The target is ATP synthase subunit delta from Bacillota.

Target sequence: MVASYRPYANALFEIAQEQGKEQAYLDELSDLEAIWKSNEDFRLALSHPKIEKKQKKEWIEEIFADQLDPIVLNFLLVMADHGQVAFIPEITEEYRNLYRESEGIEQVYVQSAVKLTQAQIDSLSKMLKEKLKKKIELTVEVDPNLIAGLKVKAKDIVLDNTVQTRLDNLKEKLNEK

Starting minibinder: SIDIAFIVKMFRVIMKLLRYFIEIAKRRGGGDGDDRKREKRERIKKKAEEYIKDSGFDDPKTVKIIIKIFFDIIDVYI

Predicted complex (target, then binder):
Amino acid sequence: MVASYRPYANALFEIAQEQGKEQAYLDELSDLEAIWKSNEDFRLALSHPKIEKKQKKEWIEEIFADQLDPIVLNFLLVMADHGQVAFIPEITEEYRNLYRESEGIEQVYVQSAVKLTQAQIDSLSKMLKEKLKKKIELTVEVDPNLIAGLKVKAKDIVLDNTVQTRLDNLKEKLNEK
Amino acid sequence: SIDIAFIVKMFRVIMKLLRYFIEIAKRRGGGDGDDRKREKRERIKKKAEEYIKDSGFDDPKTVKIIIKIFFDIIDVYI
Repeated sequence: MVASYRPYANALFEIAQEQGKEQAYLDELSDLEAIWKSNEDFRLALSHPKIEKKQKKEWIEEIFADQLDPIVLNFLLVMADHGQVAFIPEITEEYRNLYRESEGIEQVYVQSAVKLTQAQIDSLSKMLKEKLKKKIELTVEVDPNLIAGLKVKAKDIVLDNTVQTRLDNLKEKLNEK
Repeated sequence: SIDIAFIVKMFRVIMKLLRYFIEIAKRRGGGDGDDRKREKRERIKKKAEEYIKDSGFDDPKTVKIIIKIFFDIIDVYI
């Protein structure tokens, strides 16, 4: 079941690469994801079991024809034909992963007991960029239940001793206050 | 790029119209003929169009889209 939407993301990303529009398509998918996640009324209408797929496609065409790249619009219409519009969030996240991989972007998740200052965020980002030799997408969350001041998790990467030592030093600075 | 707020408002208006009109649309006046159904539908359409415009959708194309979606859904229940 999970695998049923991955080919959609792969196919769209390949077309985006051919068109030189990887970022533009990601922006449009991200907007569709935002609508889907935030708008229960939109979800209920497009998921209605007694509305014909033809009608849902007509709605999508009427609403989005002037707002979406024609290829992204057609992709959304294909999803409607297969009754898979509800997978927009999963397809968008898979496309986003393909985009990050193609751009050499490393996703780094940070949980902190206290809010990090912008200076601390910038320092952490610079250190990770220098060590990993990659662009860094840093996501910072405050978790007041965290016992230690800082928890860092890098997706799909092996941290070596020197990176871990620098992270431990930053963690000690945060705990010292 | 997509005007998310516009689409959120559009569907909010559609669902509000459905909430108000669905029971009215389901009611029949005792053995109604096709002419009475058309008259009722036209009254609902006119009131819905007034509400849509009062909600801030003045563009005729947008009003038509909202009315289309509204009736596509309500017709499932009647």

All structures and effects on binding described here are computed predictions, with no laboratory measurement behind them.

## Mutant 1: M15→F

Following M15→F in the binder's first helix, predicted affinity increases over the starting design. Methionine lies against target D41 and A45, and phenylalanine keeps both while also reaching L44. The broader ring probably covers more of this partly nonpolar patch. F15 is carried forward.

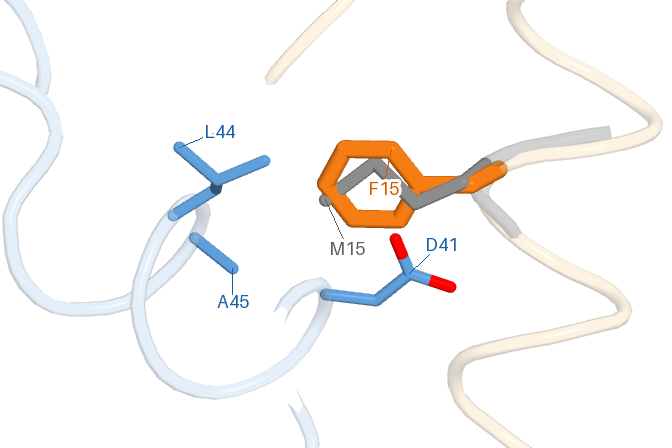
M15→F beside target D41, L44 and A45, with the old side chain gray, the new one orange and target residues blue. Each close-up shows one of several predicted models, with close polar atoms joined by dashes; only those that persist from model to model count as bonds in the text.

## Mutant 2: I2→R and D72→W

Modeling suggests that, with I2→R and D72→W, the binder loses much of its affinity. In the N-terminal loop, I2 nestles among target L32, F64 and L68, while D72 in the third helix hydrogen-bonds to target W59. The mutant cannot be placed reliably. Charge in a greasy pocket or bulk replacing a hydrogen bond could be responsible.

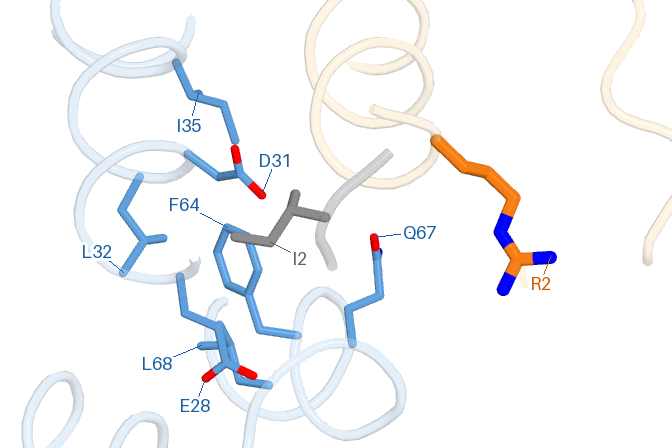
I2→R laid onto the earlier design's pose, near target D31, L32, F64 and L68.

## Mutant 3: I65→T and V76→A

Together, I65→T and V76→A in the third helix are a probable impairment to predicted binding. Threonine trades packing against target E62 for a hydrogen bond to it, and alanine keeps target K50 but loses I51. Both remove nonpolar surface, and this mutant cannot separate their effects.

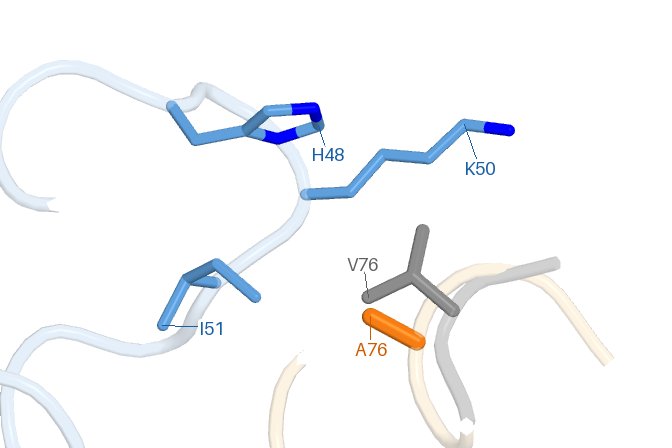
V76→A with target H48, K50 and I51.

## Mutant 4: V76→A

In a word, the prediction for V76→A alone is worse. The shortened side chain again touches target K50 without reaching I51, and new packing between binder Y77 and target H48 does not compensate. Valine's branched side chain seems to fill useful space here.

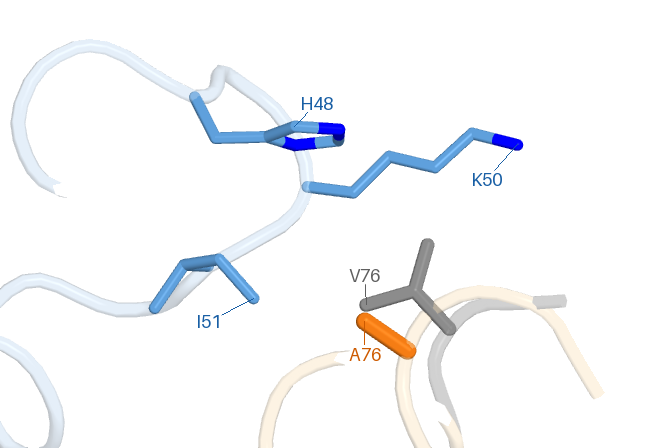
V76→A beside the target's H48, K50 and I51.

## Mutant 5: Y77→R

With Y77→R near its C-terminus, the binder is expected to hold the target less avidly. Tyrosine hydrogen-bonds to target H48, which arginine only grazes. That loss appears to outweigh any relief from binder D72 no longer sitting near the like charge of target E58.

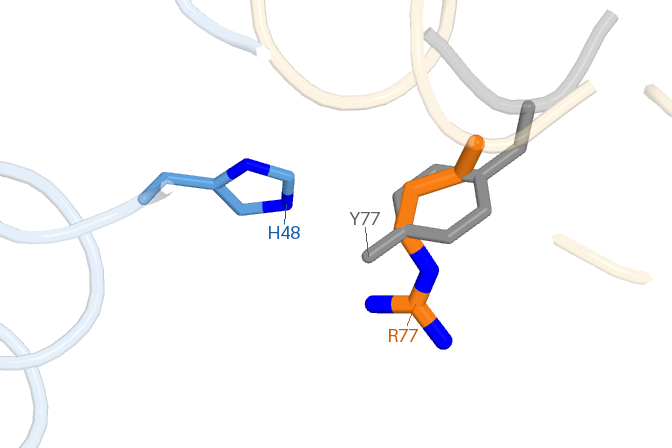
Y77→R next to target H48.

## Mutant 6: I7→F and F15→P

The computed outcome for I7→F and F15→P, against the best design so far, is a large loss. Beforehand, I7 touches target I35, and F15 covers target D41, L44 and A45. Afterward, no dependable binding arrangement emerges. Proline may disrupt the first helix, and phenylalanine may crowd position 7.

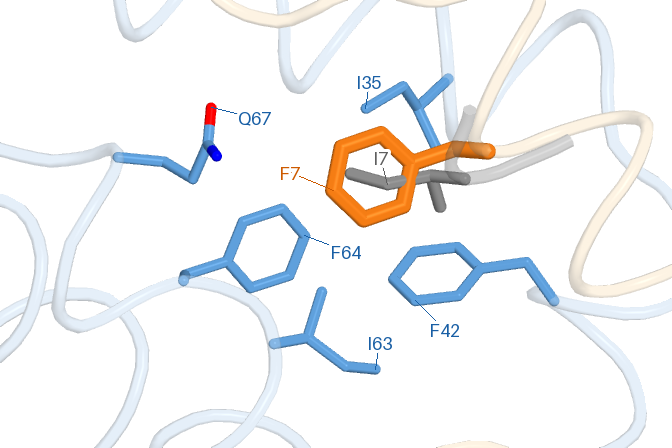
I7→F among target I35, F42, I63 and F64.

## Mutant 7: D3→S and K61→M

Predicted affinity decreases sharply following D3→S and K61→M. Serine preserves the binder loop's backbone hydrogen bond to target Q67, but methionine in the third helix gives up a salt bridge to target D66 and finds no lasting partner. The bridge is the visible loss, though an effect of serine cannot be excluded.

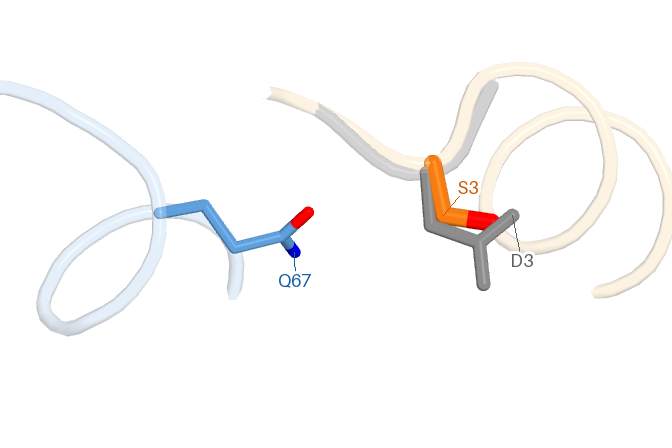
D3→S beside target Q67.

## Mutant 8: I7→V and F11→M

Modeling suggests that the binder loses a great deal of affinity upon I7→V and F11→M, both in the first helix. Valine still meets target I35 and also touches I63. F11 spans target D41, F42, A45 and I63, whereas methionine retains only D41 and F42. Losing the ring is the likelier cause, although it is not tested alone.

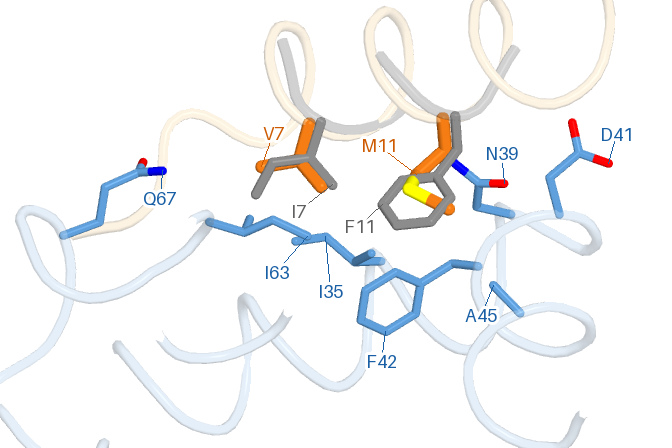
I7→V and F11→M with target I35, D41, F42, A45 and I63.

## Mutant 9: I65→V

For predicted binding, I65→V is a probable wash. Valine rests against target E62 as isoleucine does, suggesting that the extra carbon contributes little. The best design so far keeps I65.

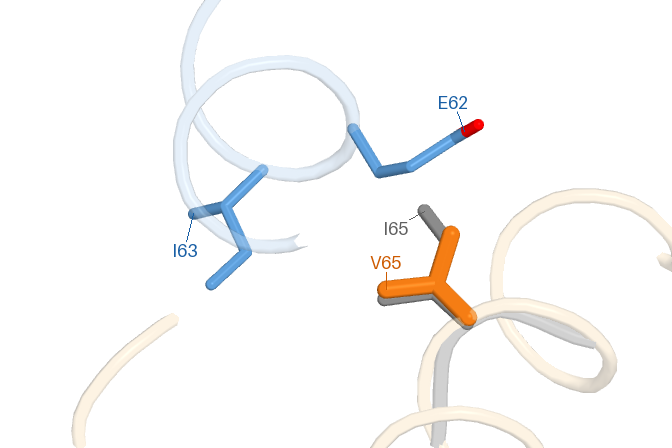
I65→V near target E62 and I63.

## Mutant 10: F15→L and I73→L

Summed up in a word, the forecast for F15→L and I73→L is worse. L15 keeps target D41 but lets go of L44 and A45. In the third helix, L73 adds target H48 and I51 to the existing W59 contact. The reduced coverage at position 15 plausibly dominates, in keeping with the earlier benefit of phenylalanine.

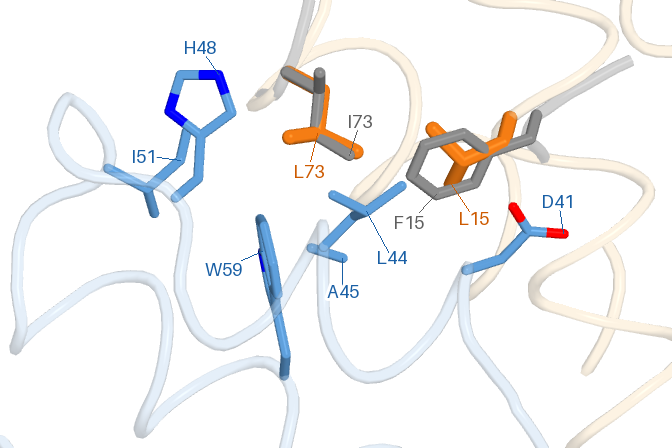
F15→L and I73→L with target D41, L44, A45, H48, I51 and W59.

## Mutant 11: D3→N and I69→Q

With D3→N and I69→Q, the modelled binder may well bind far less avidly. The backbone of D3 hydrogen-bonds to target Q67 and I69 leans on target W59, but the mutant's placement is too uncertain to show what replaces these contacts. A polar amide against the tryptophan ring is a reasonable suspect.

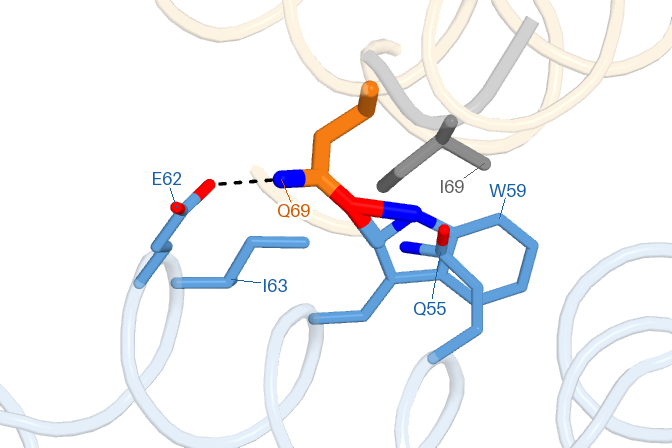
I69→Q near target Q55, W59, E62 and I63.

## Mutant 12: I4→K and V8→K

The predicted outcome for I4→K and V8→K in the first helix, against the best design so far, is a gain. K4 keeps isoleucine's contacts with target D31 and I35, adds A34 and forms a salt bridge with D31. V8 rests on target N39, whereas K8 only brushes S38 and N39. Binder D72 also gains a hydrogen bond to target Q55.

Lysine seems to suit position 4 because its long stem can pack while its tip pairs with an acid, but neither substitution is tested alone. Both are carried forward with F15.

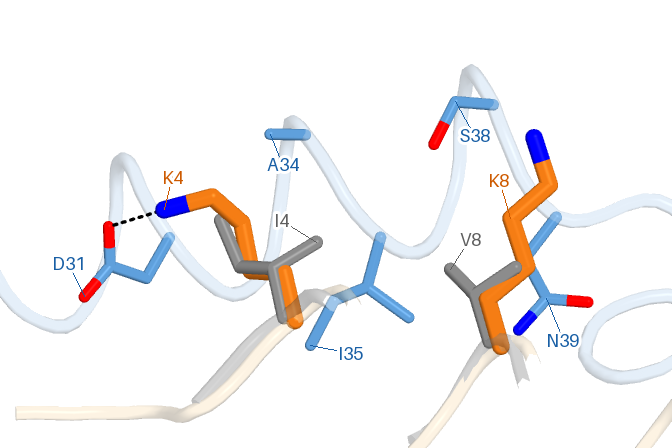
I4→K and V8→K along target D31, A34, I35, S38 and N39.

## Mutant 13: D34→P and I65→V

Predicted affinity is maintained following D34→P and I65→V. Position 34, in the binder's second helix, has no persistent target contact with either residue, and V65 again preserves packing against target E62. Neither substitution is kept.

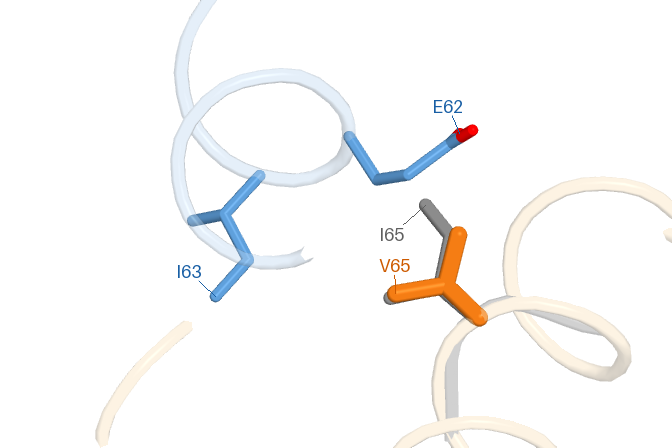
I65→V beside the target's E62 and I63.

## Mutant 14: I69→L

Modeling suggests that I69→L costs the binder affinity. Both side chains lie against target W59, and binder I73 even gains contact with target I51, so the contacts do not explain the loss. Isoleucine's shape may simply fit better.

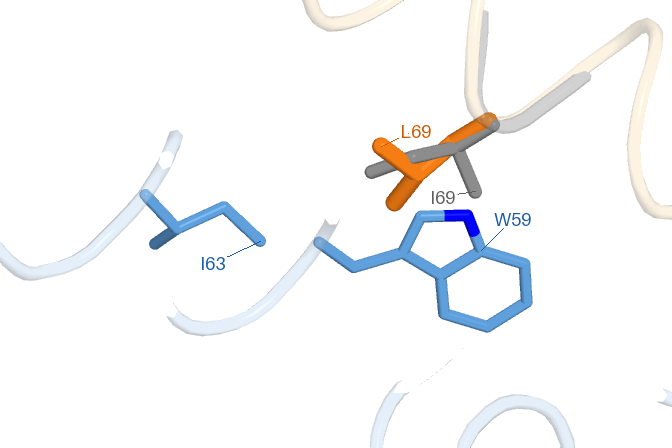
I69→L with target W59 and I63.

## Mutant 15: I65→V and I73→M

The pairing of I65→V and I73→M is computed to be a probable wash. V65 stays on target E62, while methionine extends beyond target W59 to A45 and I51. The wider reach brings no evident benefit, and both isoleucines remain.

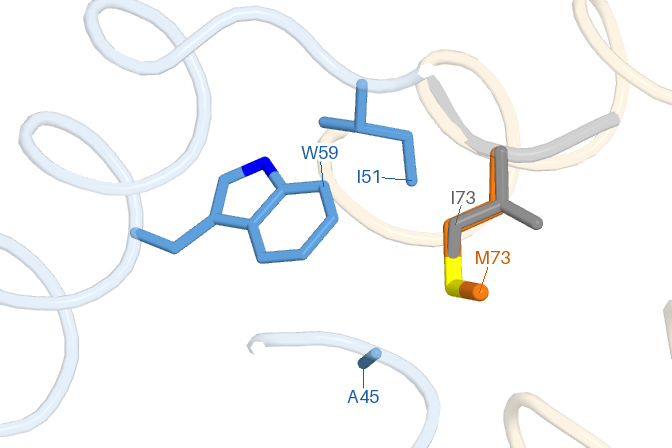
I73→M among target A45, I51 and W59.

## Mutant 16: I2→K and K4→A

In brief, the prediction for I2→K and K4→A is much worse. K2 leaves the pocket lined by target L32, I35, F64 and L68, instead pairing with target D66 and hydrogen-bonding to the backbone of target I63. A4 keeps target A34 and I35 but loses the D31 salt bridge.

The hydrogen bonds from binder D3 to target Q67 and from binder D72 to target Q55 also disappear. The binder seems to shift, with new polar contacts failing to replace what is lost.

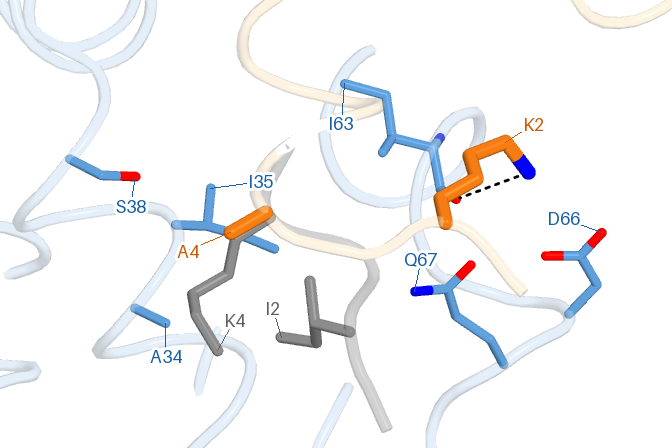
I2→K and K4→A, with the old binder laid onto the new pose, near target A34, I35, I63, D66 and Q67.

## Mutant 17: I73→M

With I73→M alone, the binder is expected to bind much as before. Methionine keeps target W59 and adds A45, suggesting room for a flexible nonpolar side chain but no reward for it. I73 stays.

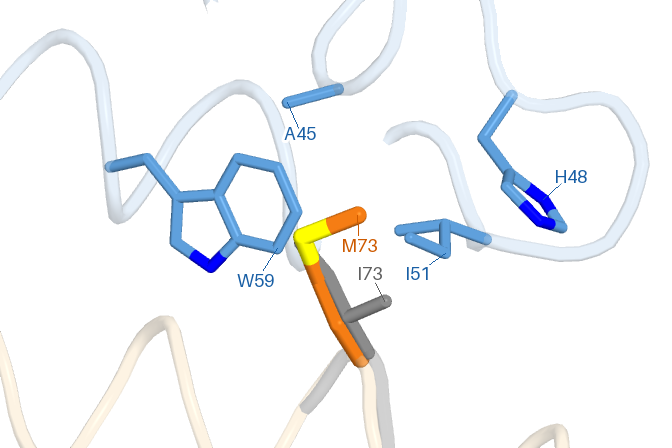
I73→M with target A45, H48, I51 and W59.

## Mutant 18: I2→V and I73→M

The computed outcome for I2→V and I73→M, against the best design so far, is a wash. Valine still touches target D31, F64 and L68, but loses L32, I35, Q67 and the backbone hydrogen bond to D31. M73 reaches target A45, I51 and W59. A smaller nonpolar residue appears tolerable at position 2, at least in this pairing. Neither substitution is adopted.

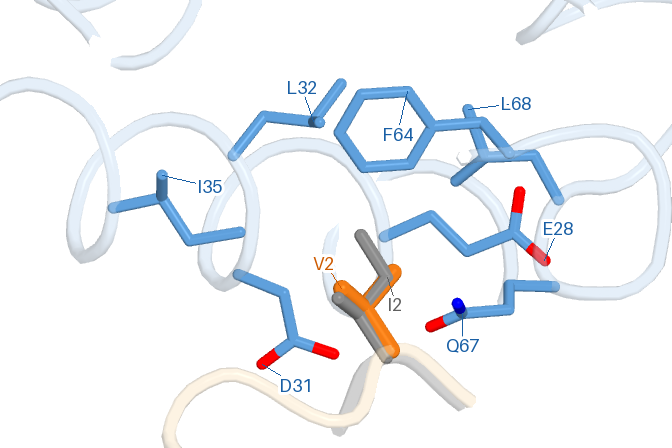
I2→V among target D31, L32, I35, F64, Q67 and L68.

## The resulting design and what the target favors

The best design overall is mutant 12, which carries I4→K, V8→K and M15→F. It is predicted to bind far better than the starting design, with a confidently modelled interface.

Final sequence: SIDKAFIKKMFRVIFKLLRYFIEIAKRRGGGDGDDRKREKRERIKKKAEEYIKDSGFDDPKTVKIIIKIFFDIIDVYI

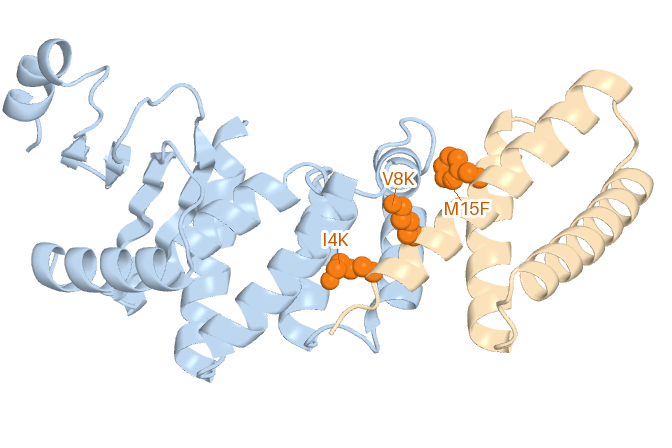
The whole final complex, with the target pale blue, the binder pale orange and side chains that differ from the start as orange spheres.

The predictions favor a nonpolar core supplied by the binder's N-terminal loop and its first and third helices. Position 2 suits isoleucine or valine against target F64 and L68, while binder I7 and M10 cover target I63. Phenylalanine is favored at position 15, over target L44 and A45, and probably at 11, over target F42 and I63. Against target W59, position 69 prefers isoleucine even to leucine, whereas 73 also accepts methionine. Position 65 takes isoleucine or valine, and 76 does better with valine than alanine.

Around that core, the favored design pairs binder K4 with target D31 and binder K68 with target E58. Hydrogen bonds join binder D72 to target Q55 and W59, and binder Y77 to target H48. Binder D3 and K61 are best left in place, since replacing them together is costly, although the K61 salt bridge is absent from the final model.

The predictions argue against arginine at position 77. On the weaker evidence of paired substitutions, they also discourage positive charge at 2, alanine at 4, proline or leucine at 15, and a polar residue at 69. Extra contacts alone do not ensure better predicted binding, so the safer course is to preserve the fit of the core and place complementary charges at its edge.